This site, on an RNA-processing protein from the DPANN group, poses a problem of mixed chemistry. Exposed tyrosines and aliphatic side chains lie among charged ones, so a binder must cover greasy surface without stranding polar groups away from water.

The target sequence, possibly one domain of the protein, is: MYEDQLKINKDRIPILIGKNGSVKKQIEIKTQTKITIDSKEGDIFIRGNESYEVYIAKIIVLAISRGFNPDIALMLKNENTILEILDIKDYAGRSKTKIIRAKSRVIGTKGKSKKLIEQLTDTDVCVYGKTISIIGKVENAIMARRAVEMLLGGSKHGNVYSWLEKQQHHLREQKHLNNY

The starting design, a 68-residue minibinder, is: MISISEILKELKEELKEELKDANPEDAEEIMHKVLNRILKKHDVSDFEKEVLRVKAQKYAPAFAIKKR

Predicted complex (target, then binder):
């Protein structure tokens, strides 16, 4: 029996449980694990017979804690789907004003920047609290992470999108050659 | 010619084997050792190296979880 645990923000626990426990149950069924939730402390305990499945359940829970819809977080069960988490403080420091500005650069007017990154990379991007998190196939998530890092580093949005389009063309060519 | 998917399968299998009896505190060192060995063995692009690195970071914690 393998066991692991993590602590999450208490405000995300209702989302993790879901209506009538449906989300928690869905995670348990998909990963063949058992999840115990201490709502008072925000402690999540995960146990199962396979270490790999315990870890997958852990990263699904982690994704929900970082603001992802459970349906999107459950994609992490797929072998080639990964979760990337960027700490905004690494780019903006601890200044509340600078963190808000950094979040605004990634989201863009009416969410257009985040949406365009998602469309160009075929990923899901979530801005929550002080993190920016990305779920997608490994190649796509790497590109989305780099794009977000460029925005957080001050690159102009147009340059980031042009770079992404070039990288997606290059990736598509390599995929044909490698039969990946 | 070996595909990236075959290299990833090799990476997964070697990480699983070397981590199954390892102390969790050694997991990161073992991951880097296995990854470096695979990168020396195969001719892969810089982008493919990053794919392998990211996948190793997913597999290694998974295979290093303690048994209770």

All structures and outcomes here come from comparing computed models, and none is measured. Each candidate makes replacements in the binder's parent sequence, meaning the best design so far, and is judged against it.

## Ser3 and Ser5

Binder Ser3, in the opening loop, and Ser5, in helix 1, have no steady target contact. Is it true that Ser3 to Arg with Ser5 to Pro weakens binding?

No, predicted binding barely shifts. Neither new residue engages the target, which probably explains the indifference.

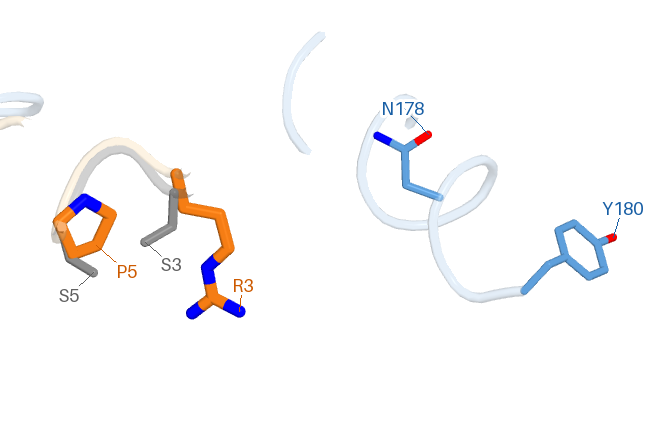
Ser3 to Arg and Ser5 to Pro are shown with target Asn178 and Tyr180, with old side chains gray, new ones orange and target residues blue. Here and below, any dashes link polar atoms that lie close in one sampled model; the discussion ignores those that don't recur across predictions.

## Ile65

Ile65, in the binder's tail, nestles among target Tyr2, Asp4, Ser51, Val54 and Tyr55. Does Ile65 to Ser affect binding?

It seems to: predicted binding weakens greatly, and no reliable bound arrangement emerges. Serine is probably too small and polar for this largely hydrophobic pocket.

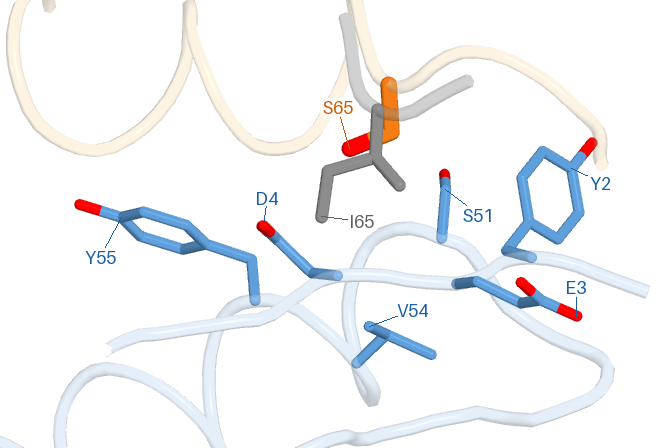
Ile65 to Ser is shown with target Tyr2, Asp4, Ser51, Val54 and Tyr55.

## Arg68

The binder's terminal Arg68 forms a salt bridge with target Glu3 and a backbone hydrogen bond with Met1. What would you expect from Arg68 to Val?

Probably stronger binding, and this candidate becomes the parent sequence. Valine keeps the backbone bond and rests against target Met1, Tyr2 and Glu3. That packing apparently outweighs losing both the salt bridge and binder Lys58's hydrogen bond to target Asn78.

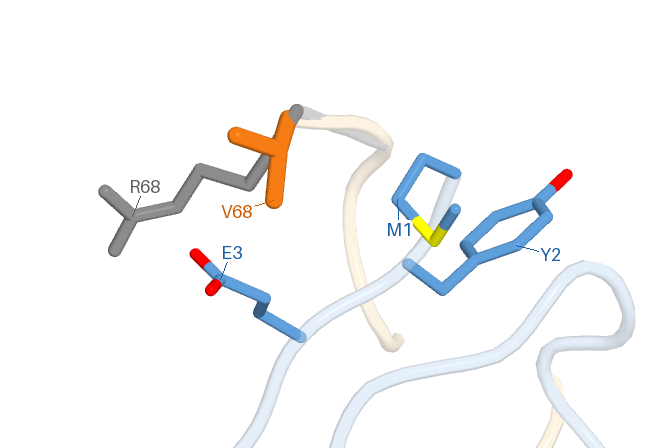
Arg68 to Val is shown with target Met1, Tyr2 and Glu3.

## Glu50

Binder Glu50, in helix 3, leans on target Ile142. Is it true that Glu50 to Trp makes a weaker binder?

Yes, a far weaker one by prediction, with no dependable placement on the target. The bulky ring may fit poorly, and it removes a negative charge near target Arg145 and Arg146.

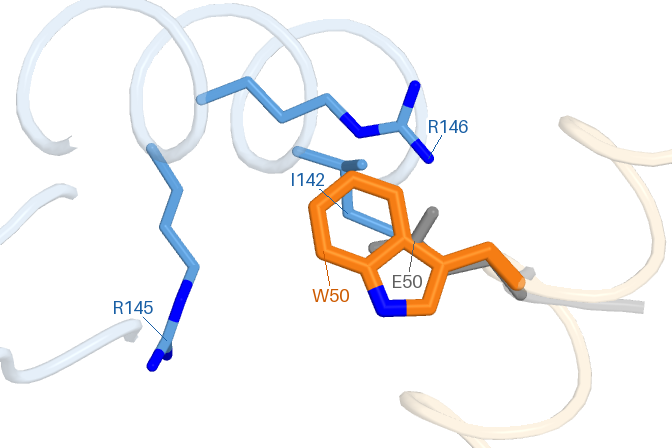
Glu50 to Trp is shown with target Ile142, Arg145 and Arg146.

## Phe47 and Pro61

In binder helix 3, Phe47 covers target Glu139, Ile142, Met143 and Leu171, while Pro61 meets target Tyr55. Does Phe47 to Leu with Pro61 to Phe affect binding?

It seems to: modelled binding weakens. Phe61 still meets Tyr55, but Leu47 reaches only Ile142. Reduced coverage is a plausible cause, though other contacts shift and neither replacement is isolated.

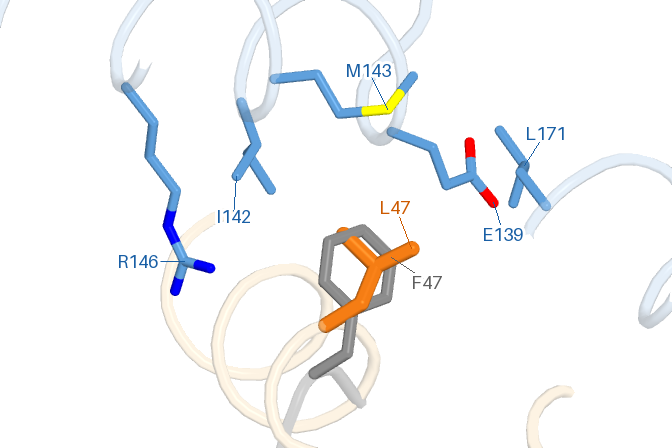
Phe47 to Leu is shown with target Glu139, Ile142, Met143 and Leu171.

## Phe63

Binder Phe63, at the end of helix 3, lies against target Tyr52. What might Phe63 to Trp do?

It is predicted to weaken binding sharply. Tryptophan only grazes target Ser51, and binder Tyr59 also loses its packing against Tyr52. The larger ring seems to disrupt this aromatic cluster.

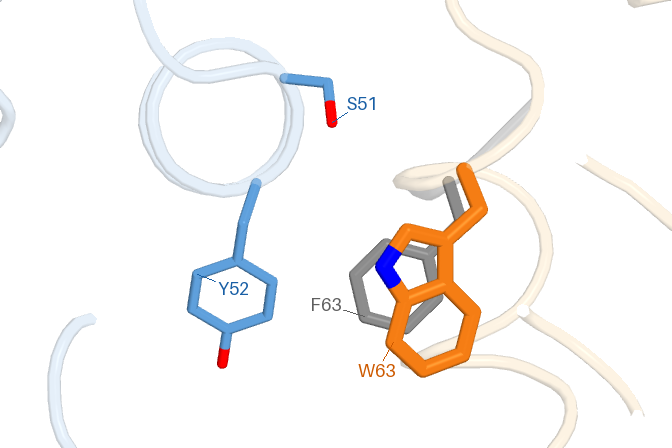
Phe63 to Trp is shown with target Ser51 and Tyr52.

## Lys67

Lys67, in the binder's tail, rests on target Tyr2. Is it true that Lys67 to Arg weakens binding?

No, computed binding hardly moves, and the parent sequence stays. Arginine also rests on Tyr2, so one long, positive side chain apparently serves as well as the other.

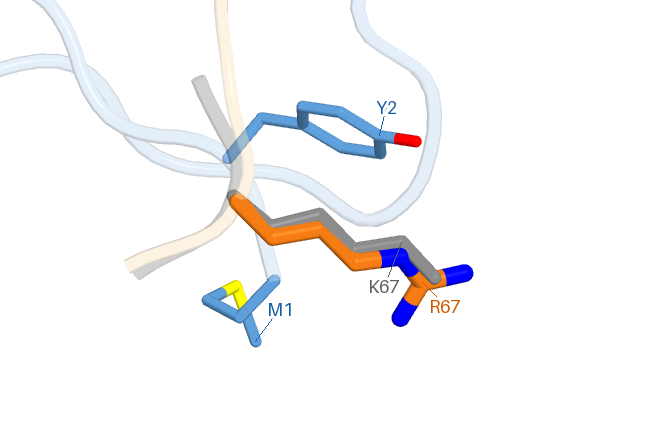
Lys67 to Arg is shown with target Met1 and Tyr2.

## Phe63 and Ile65

Binder Phe63 touches target Tyr52, and binder Ile65 fills the pocket between target Tyr2 and Tyr55. Does Phe63 to Leu with Ile65 to Glu matter?

It seems to: predicted binding falls steeply, and the complex becomes uncertain. Burying glutamate beside target Asp4 is probably costly, though losing the aromatic ring may contribute.

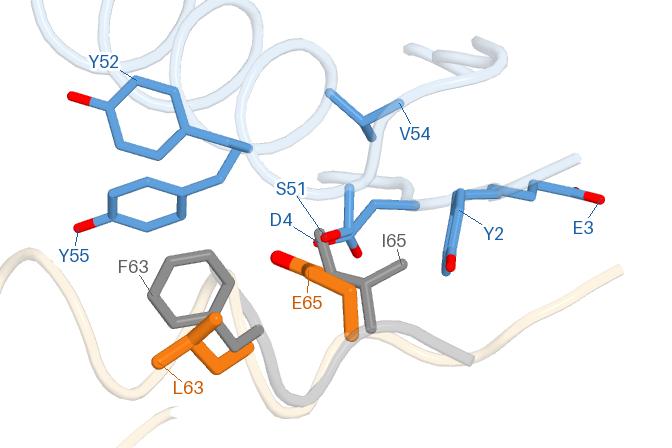
Ile65 to Glu and Phe63 to Leu are shown with target Tyr2, Asp4, Tyr52, Val54 and Tyr55.

## Glu50 and Lys66

Binder Glu50 contacts target Ile142, while the tail's Lys66 only brushes target Tyr2 and Glu3. What would you expect from Glu50 to Asn with Lys66 to Tyr?

Probably much weaker binding, as the model finds no trustworthy fit. Both replacements tried at position 50 remove its charge, suggesting that the acid matters, but Tyr66 could share the blame.

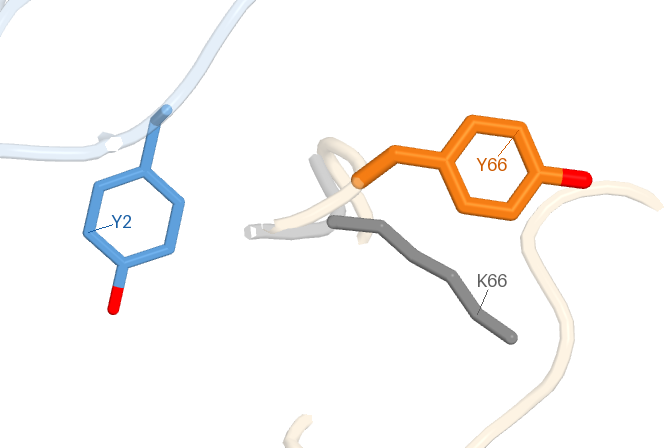
Lys66 to Tyr is shown with target Tyr2.

## Lys55 and Val68

Binder Lys55, in helix 3, touches target Val138 and hydrogen bonds to the Glu79 backbone. Binder Val68 lies along the target's first three residues. Is it true that Lys55 to His with Val68 to Ser weakens binding?

Yes, the predicted loss is large. His55 keeps Val138 but bonds to target Asn80 instead. Ser68 hydrogen bonds to target Met1 and touches Glu3, yet no longer packs against Met1 or Tyr2. That lost nonpolar contact may matter, although either replacement could be responsible.

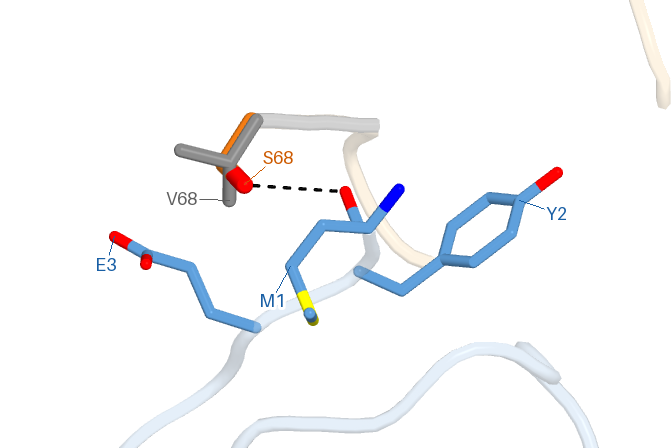
Val68 to Ser is shown with target Met1, Tyr2 and Glu3.

## Pro61 and Ala62

Binder Pro61 and Ala62, late in helix 3, both touch target Tyr55. Ala62 also meets target Tyr52 and bonds through its backbone to Ser51. Does Pro61 to Val with Ala62 to Tyr affect binding?

It seems to: modelled binding weakens greatly. Val61 keeps Tyr55, and Tyr62 touches all three target residues but loses the hydrogen bond. Binder Val51 and Val54 leave target Val138, and binder Lys12 loses its salt bridge to target Glu79, suggesting that added bulk displaces the helix.

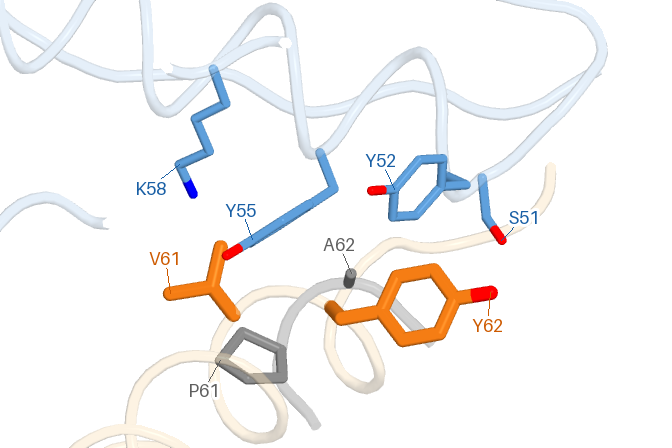
Ala62 to Tyr and Pro61 to Val are shown with target Ser51, Tyr52 and Tyr55.

## Ser5 and Lys66

Binder Ser5 has no lasting target contact, and Lys66 skims target Tyr2 and Glu3. What might Ser5 to Thr with Lys66 to Leu do?

The pair is predicted to weaken binding. Thr5 stays unengaged, Leu66 grazes the target's first three residues, and binder Glu50 gains a salt bridge to target Arg145. These contacts do not explain the decline.

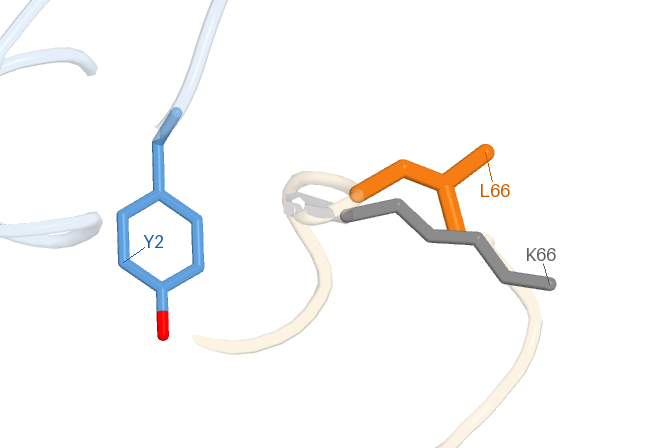
Lys66 to Leu is shown with target Tyr2.

## Phe47 and Lys58

In binder helix 3, Phe47 covers the patch around target Ile142, and Lys58 hydrogen bonds to the backbone of target Glu79 and Thr81. Is it true that Phe47 to Tyr with Lys58 to Leu weakens binding?

Yes, computed binding is weaker. Tyr47 touches only target Glu139, while Leu58 trades the hydrogen bonds for contact with target Tyr55. This pair alone cannot show which change is costly.

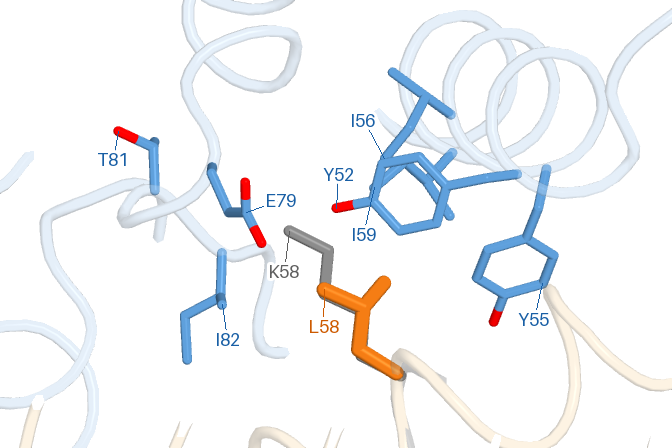
Lys58 to Leu is shown with target Tyr52, Tyr55, Glu79 and Thr81.

## Lys67 again

Binder Lys67 lies against target Tyr2. Does Lys67 to Met affect binding?

It seems to: predicted binding weakens, although methionine still touches Tyr2. Since arginine is tolerated, positive charge may help near the target's acidic opening stretch.

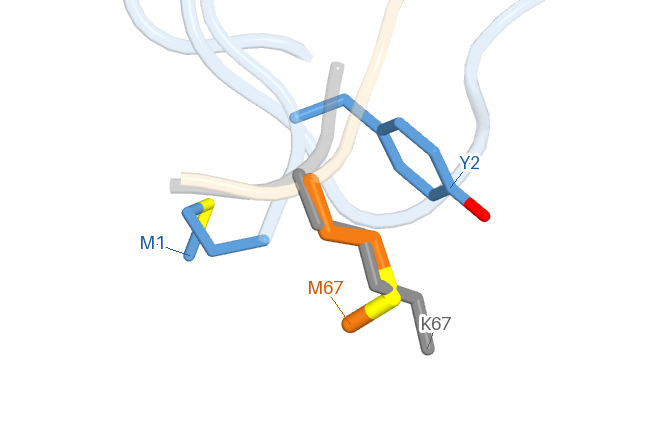
Lys67 to Met is shown with target Met1 and Tyr2.

## Phe47 alone

Binder Phe47 contacts target Glu139, Ile142, Met143 and Leu171. What would you expect from Phe47 to Tyr by itself?

Much weaker binding is predicted. Only the Glu139 contact survives, probably because the hydroxyl resists burial in the greasy patch. The milder loss when Leu58 accompanies it hints that leucine partly compensates.

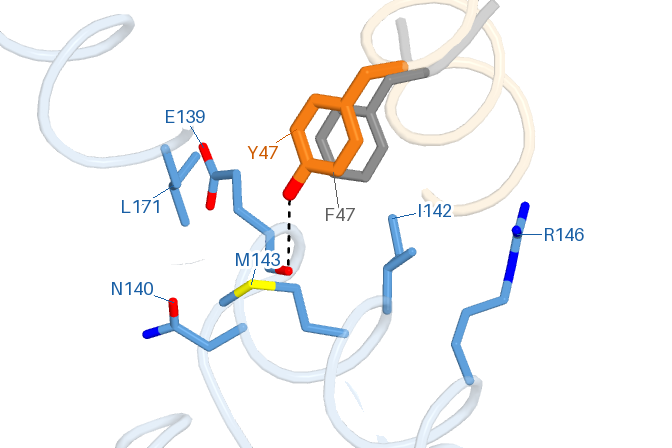
Phe47 to Tyr is shown with target Glu139, Ile142, Met143 and Leu171.

## Lys66 alone

Binder Lys66 makes only glancing contact with target Tyr2 and Glu3. Is it true that Lys66 to Arg weakens binding?

No, modelled binding is about the same, so lysine stays. Arg66 forms a backbone hydrogen bond with Glu3, and binder Glu50 pairs with target Arg145, without clear benefit. Keeping the positive charge may be why the change is tolerated.

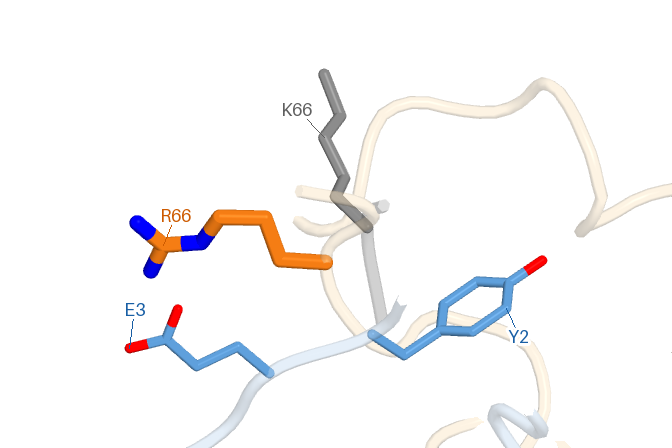
Lys66 to Arg is shown with target Tyr2 and Glu3.

## Lys55 and Ile65

Binder Lys55 contacts target Val138 and the Glu79 backbone, while binder Ile65 sits among target Tyr2, Asp4, Ser51, Val54 and Tyr55. Does Lys55 to Met with Ile65 to Val affect binding?

It seems to: predicted binding improves, and both replacements are kept. Met55 lies against target Asn80 and Val138. Val65 keeps the pocket contacts except Asp4 and adds a backbone hydrogen bond to Ser51. Binder Ala62 and Lys66 gain backbone bonds to target Tyr52 and Glu3, respectively. The smaller valine may let the tail settle closer, but neither replacement can be credited alone.

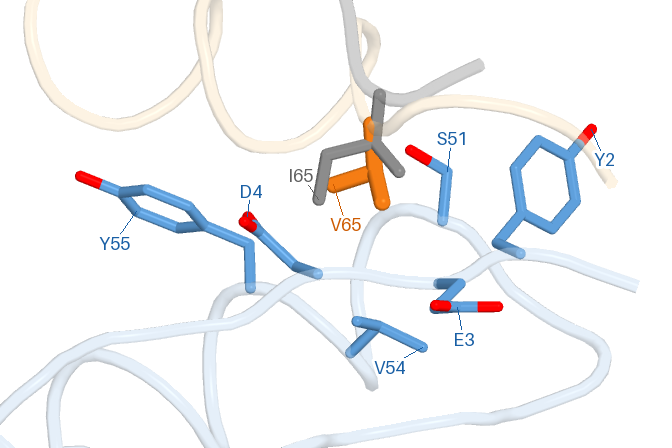
Ile65 to Val is shown with target Tyr2, Ser51, Val54 and Tyr55.

## What does this target want?

The best design combines Lys55 to Met, Ile65 to Val and Arg68 to Val, and is predicted to bind far better than the start, with a confidently modelled interface.

Its sequence is: MISISEILKELKEELKEELKDANPEDAEEIMHKVLNRILKKHDVSDFEKEVLRVMAQKYAPAFAVKKV

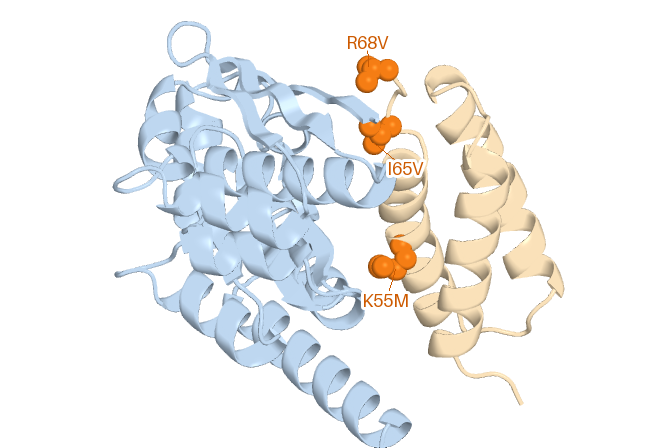
The whole final complex shows the target in pale blue, the binder in pale orange and the changed side chains as orange spheres.

The predictions favor an interface carried by binder helix 3 and the tail. On the helix, they favor phenylalanine at 47 for the patch around target Ile142 and at 63 for target Tyr52, along with glutamate at 50 near the target's arginines. Paired replacements also suggest keeping Pro61 and Ala62 compact, and methionine at 55 fits beside target Val138.

In the tail, they favor branched hydrophobic residues at 65 and 68, positive side chains at 67 and perhaps 66, and a backbone that pairs with the target's first residues. They disfavor tyrosine at 47, tryptophan at 50 or 63, and polar or charged side chains at 65.